Substitutions in an antibody Fv against a bacterial UPF0033 protein

The target is a bacterial UPF0033 domain-containing protein: MTTPQMDITGDVCPMTFVKVKMGLQRVPPLGTLTVRLKEEALKNVISSLKTEGHRVTNVSREEGNFLLEVTKAG

The starting Fv, numbered sequentially along each chain: VH: QVQLQQSGPRLVRPSQTLSLTCAISGDSISSSLDWWSWIRQSPSRGLEWLGRTLYIFGDINKYAVSVESRITVNPDTSRNQFTLQLNSVTPEDTALYYCARTRLSRSSGDYFDYWGQGTLVTVSS VL: QSALTQPASVSGSPGQSITISCTGTSSNIGRYDRVHWYQQHPDKAPKVLLYEVSKRPSGVSSRFSGSKSGNTASLTISGLQAEDQADYHCQSVDKNNNIVFGGGTKLTVL

All structures and outcomes here are computed predictions, and none has been measured.

1. The first trial makes heavy-chain I60R in the starting design, our initial reference. This CDR-H2 isoleucine rests against target I46 and V56. According to the prediction, the variant binds far worse than the reference. It cannot be placed reliably on the target, probably because a long, charged side chain suits this nonpolar patch poorly.

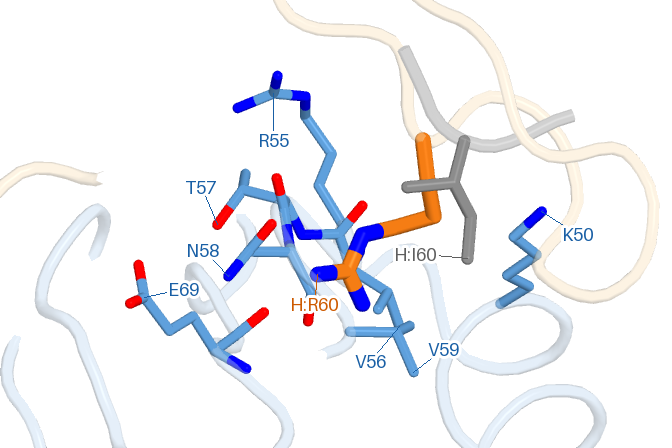
Heavy-chain I60R laid onto the earlier pose near target K50 and V56, with the old side chain gray, the new one orange and target residues blue. Dashes in these pictures mark polar contacts in a single prediction; the text follows the consensus of the predictions, so the two can differ.

2. Heavy-chain R52Q+L54F changes two CDR-H2 residues: R52 hydrogen-bonds to target N58, and L54 touches target V59. Incorporating the pair is predicted to reduce affinity. F54 still meets V59, but Q52 has no stable partner, and heavy-chain K62 bonds to N58 instead. Glutamine may be too short, though neither substitution is tested alone.

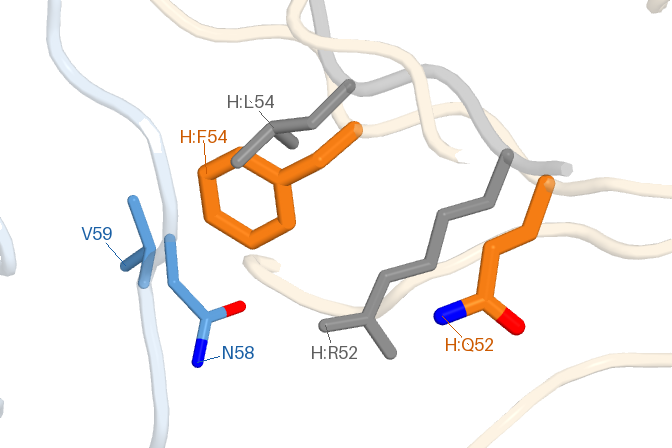
Heavy-chain R52Q+L54F beside target N58 and V59.

3. Heavy-chain S105T alters a CDR-H3 serine whose backbone hydrogen-bonds to target R61. In the model, this form performs about on a par with the reference, and it is not kept. The bond persists, as one might expect of a contact that does not use the side chain.

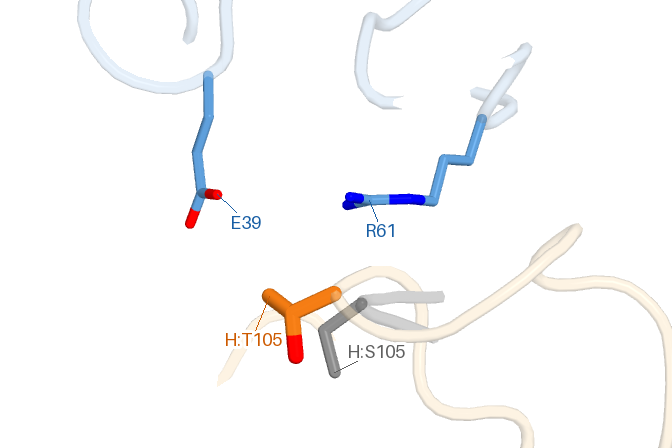
Heavy-chain S105T with target E39 and R61.

4. Heavy-chain L33W+S105Y replaces that same serine along with CDR-H1 L33, which lies against target L42 and F66. The pair is expected to weaken the complex. W33 reaches target E39 and L42 but leaves F66, Y105 only grazes target R61, and heavy-chain W35 loses its hydrogen bond to target V59. One or both rings may be too bulky.

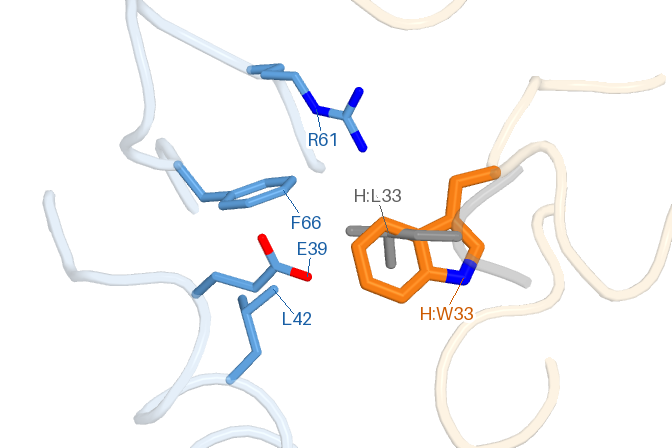
Heavy-chain L33W among target E39, L42, R61 and F66.

5. Heavy-chain I60E puts an acid in place of the isoleucine touching target I46 and V56. With this substitution, the binder ends up with far worse predicted binding. No trustworthy pose emerges. Since both charges fare badly, the position probably needs a hydrophobic side chain.

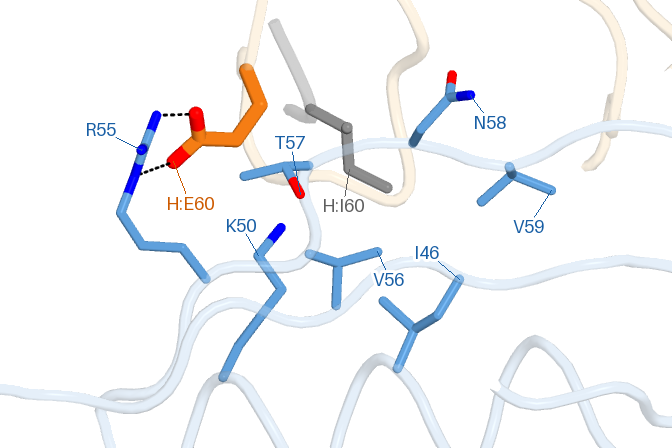
Heavy-chain I60E near target I46, K50 and V56.

6. Heavy-chain G58S+L104T changes a CDR-H2 glycine that brushes target K50 and a CDR-H3 leucine that covers target V59, S60 and F66. The prediction has this variant binding far worse than the reference. Its placement is uncertain, so contacts cannot explain the result. Losing either glycine's backbone freedom or leucine's nonpolar surface could be responsible.

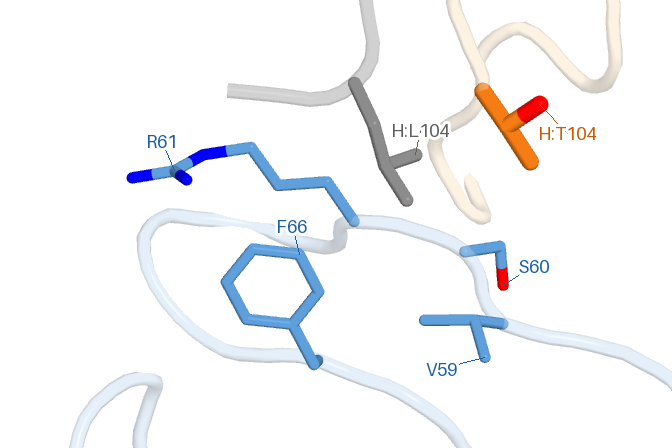
Heavy-chain L104T laid onto the earlier pose, beside target V59, S60, R61 and F66.

7. This trial combines heavy-chain W35L + light-chain N97H. W35, in CDR-H1, leans on target V59 and hydrogen-bonds to its backbone, while N97, in CDR-L3, bonds to target N58 and E69. Incorporating both is predicted to cut affinity sharply. The model finds no dependable pose. Leucine cannot supply tryptophan's side-chain hydrogen bond, but the histidine may also contribute.

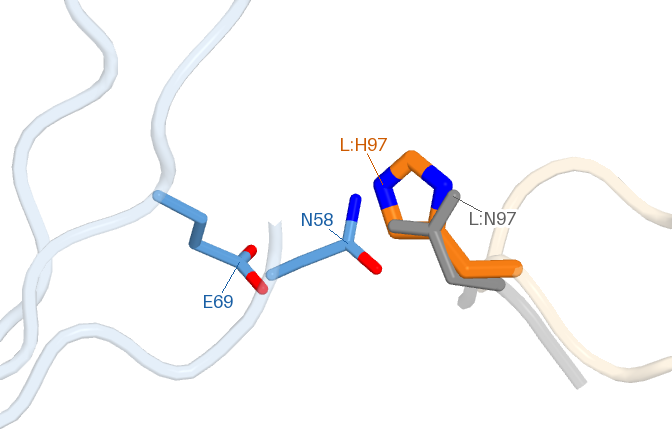
Light-chain N97H with target N58 and E69.

8. Heavy-chain L33I swaps the leucine against target L42 and F66 for its isomer. This form is modelled to perform better against the target, and it becomes the reference. I33 keeps both contacts, adds target E39 and hydrogen-bonds through its backbone to target R61. R61 also gains a salt bridge with heavy-chain D34 and a backbone bond with heavy-chain L104, while the backbone bonds from heavy-chain D59 and S105 disappear. Branching nearer the backbone may seat the loops more favorably around R61.

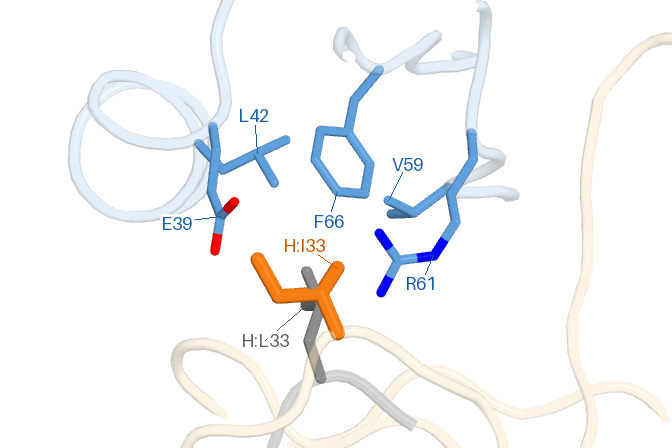
Heavy-chain L33I among target E39, L42, R61 and F66.

9. Heavy-chain R103W+S105T changes two CDR-H3 neighbors of target R61: R103 holds a like charge close to it, and S105 now rests against it. The pair is expected to strengthen the complex, and joins L33I in the reference. Both new side chains lie against R61, and heavy-chain D59 regains its bond to target K50. Trading repulsion for an aromatic contact is a plausible reason, as S105T alone made little difference earlier, but R103W is not tested separately.

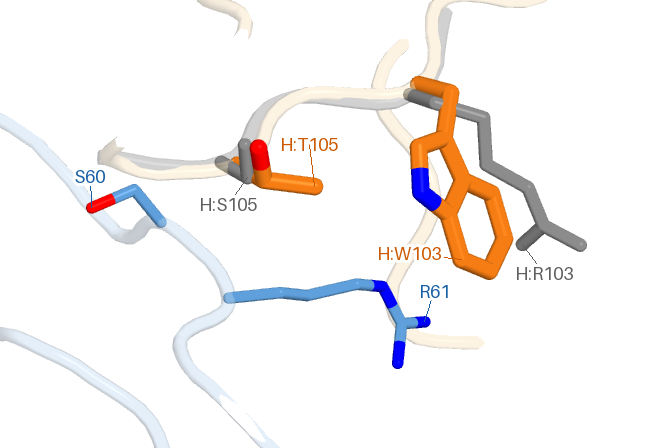
Heavy-chain R103W+S105T beside target S60 and R61.

10. Heavy-chain R106D+S108R also lies in CDR-H3. R106 touches target M1, E62 and L67, hydrogen-bonds to T2, pairs backbones with R61 and forms a salt bridge with E62. S108 has no lasting contact. With these substitutions, the binder ends up binding far worse in the model. D106 keeps only the backbone bond and sets its negative charge near target E62, while R108 finds no partner. The charge reversal probably hurts, though S108R may share the blame.

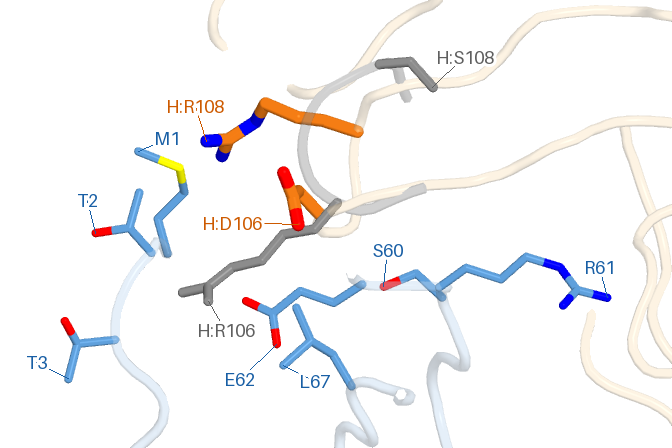
Heavy-chain R106D+S108R with target M1, T2, R61, E62 and L67.

11. Heavy-chain W103R+R106S removes the tryptophan on target R61 and the arginine spanning target M1, T2, E62 and L67. According to the prediction, the variant binds far worse than the reference. R103 makes no stable contact, S106 retains just a backbone bond to R61, and the heavy-chain D34 salt bridge is lost. Together the changes appear to loosen the hold around target R61 and E62.

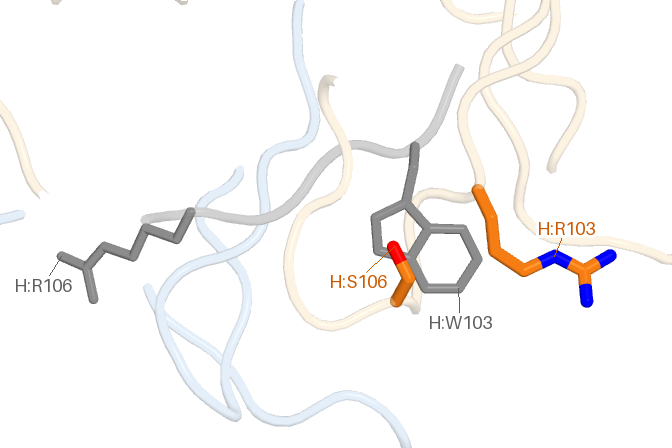
Heavy-chain W103R+R106S, with the old binder laid onto the new pose and no target residue near enough to draw.

12. Heavy-chain F57A+S108R changes CDR-H2 F57, which touches target S47 and bonds through its backbone to target K50, and the unengaged S108. Incorporating the pair is predicted to reduce affinity greatly. A57 keeps those contacts and adds target I46, and R108 remains unpartnered. Heavy-chain R106, however, loses its salt bridge to target E62 and its bond to the T2 backbone. The nearby new arginine may disturb it, though the effects are not separated.

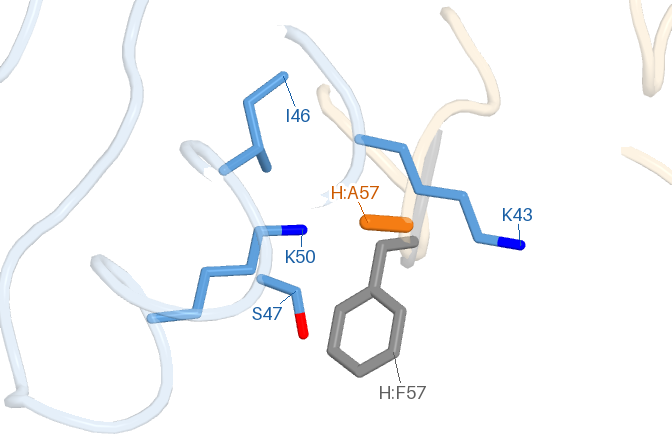
Heavy-chain F57A beside target K43, I46, S47 and K50.

13. Heavy-chain F57A+D59P changes the phenylalanine on target S47 and a nearby aspartate, both of which bond through their backbones to target K50. This form is computed to perform better than the reference, and both substitutions are carried forward. A57 and P59 make the same contacts as before, so contacts do not explain the gain. Proline might stiffen CDR-H2 in a useful shape, and the phenyl ring seems dispensable in this setting.

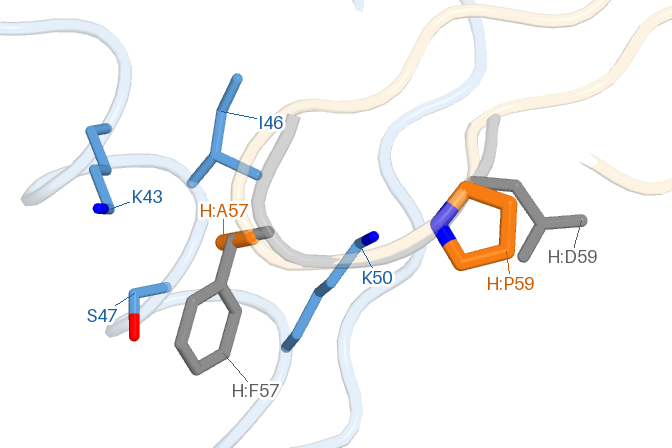
Heavy-chain F57A+D59P beside target K43, I46, S47 and K50.

14. Heavy-chain T105S+R106S shortens the threonine on target R61 and the arginine that bridges to target E62 and touches M1 and L67. The pair is expected to weaken the complex severely. Both serines merely skim R61, which loses its bonds to heavy-chain I33 and D34. Serine at 105 was tolerated earlier, so losing R106 is the likelier cause, although it is not isolated.

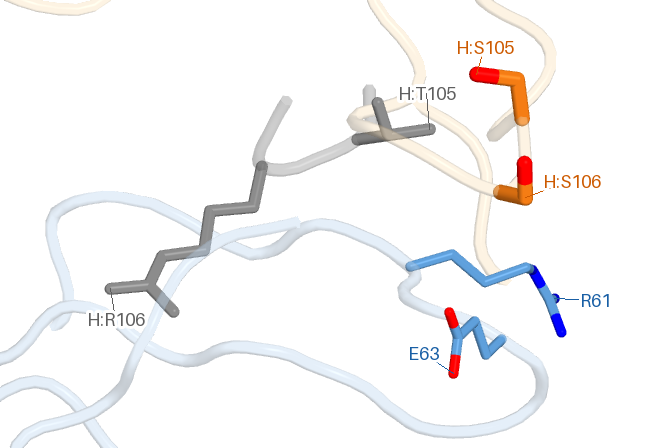
Heavy-chain T105S+R106S near target R61 and E63, with the old binder laid onto the new pose.

15. Heavy-chain L54Q+L104R replaces two leucines: L54 touches target V59, and L104 lies on target S60 and pairs backbones with R61. Here the binder ends up with far worse predicted binding. R104 keeps those contacts and adds a hydrogen bond to target N58, but Q54 scarcely reaches V59 and heavy-chain W35 loses touch with N58. The new polar bond probably cannot repay the lost hydrophobic packing.

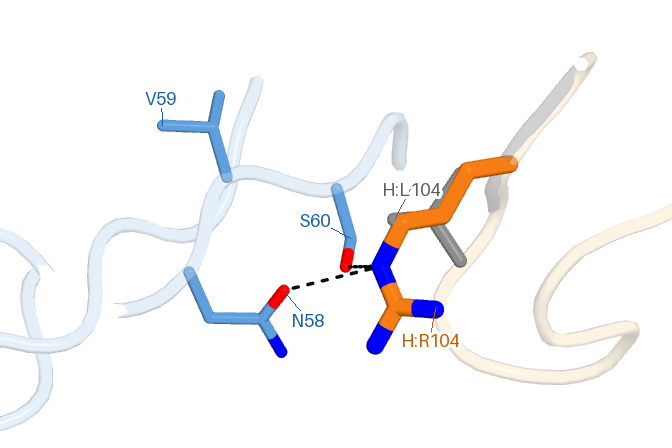
Heavy-chain L104R with target N58, V59 and S60.

The best design overall carries heavy-chain L33I+F57A+D59P+R103W+S105T and is predicted to bind far better than the start, with a confidently modelled interface: VH: QVQLQQSGPRLVRPSQTLSLTCAISGDSISSSIDWWSWIRQSPSRGLEWLGRTLYIAGPINKYAVSVESRITVNPDTSRNQFTLQLNSVTPEDTALYYCARTWLTRSSGDYFDYWGQGTLVTVSS VL: QSALTQPASVSGSPGQSITISCTGTSSNIGRYDRVHWYQQHPDKAPKVLLYEVSKRPSGVSSRFSGSKSGNTASLTISGLQAEDQADYHCQSVDKNNNIVFGGGTKLTVL

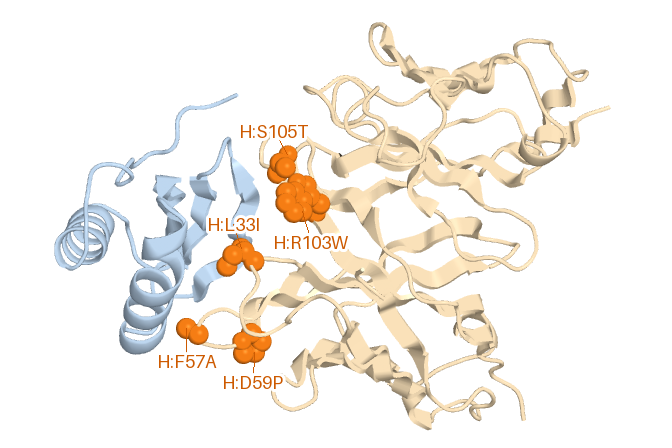
The final complex, with the target pale blue, the binder pale orange and side chains that differ from the start as orange spheres.

The predictions favor a binder that covers the target's strand from V56 to E62 and the neighboring helix, mostly with its heavy chain. They favor aliphatic side chains at heavy-chain 33, where isoleucine meets target L42 and F66, and at heavy-chain 60, against target I46 and V56. Along the strand, they support keeping heavy-chain W35, L54 and L104 for packing and R52 for hydrogen bonding, though that evidence comes from paired substitutions.

Target R61 appears best served by an acid at heavy-chain 34 and an aromatic ring at heavy-chain 103, and target E62 by the long, positive heavy-chain R106. Target K50 is held by the CDR-H2 backbone, where alanine, glycine and proline at 57 to 59 suit the model.

The predictions argue against either charge at heavy-chain 60. More tentatively, they disfavor heavy-chain designs with large rings at both 33 and 105, polar replacements for the leucines at 54 and 104, a short or acidic residue at 106, or arginine at 108.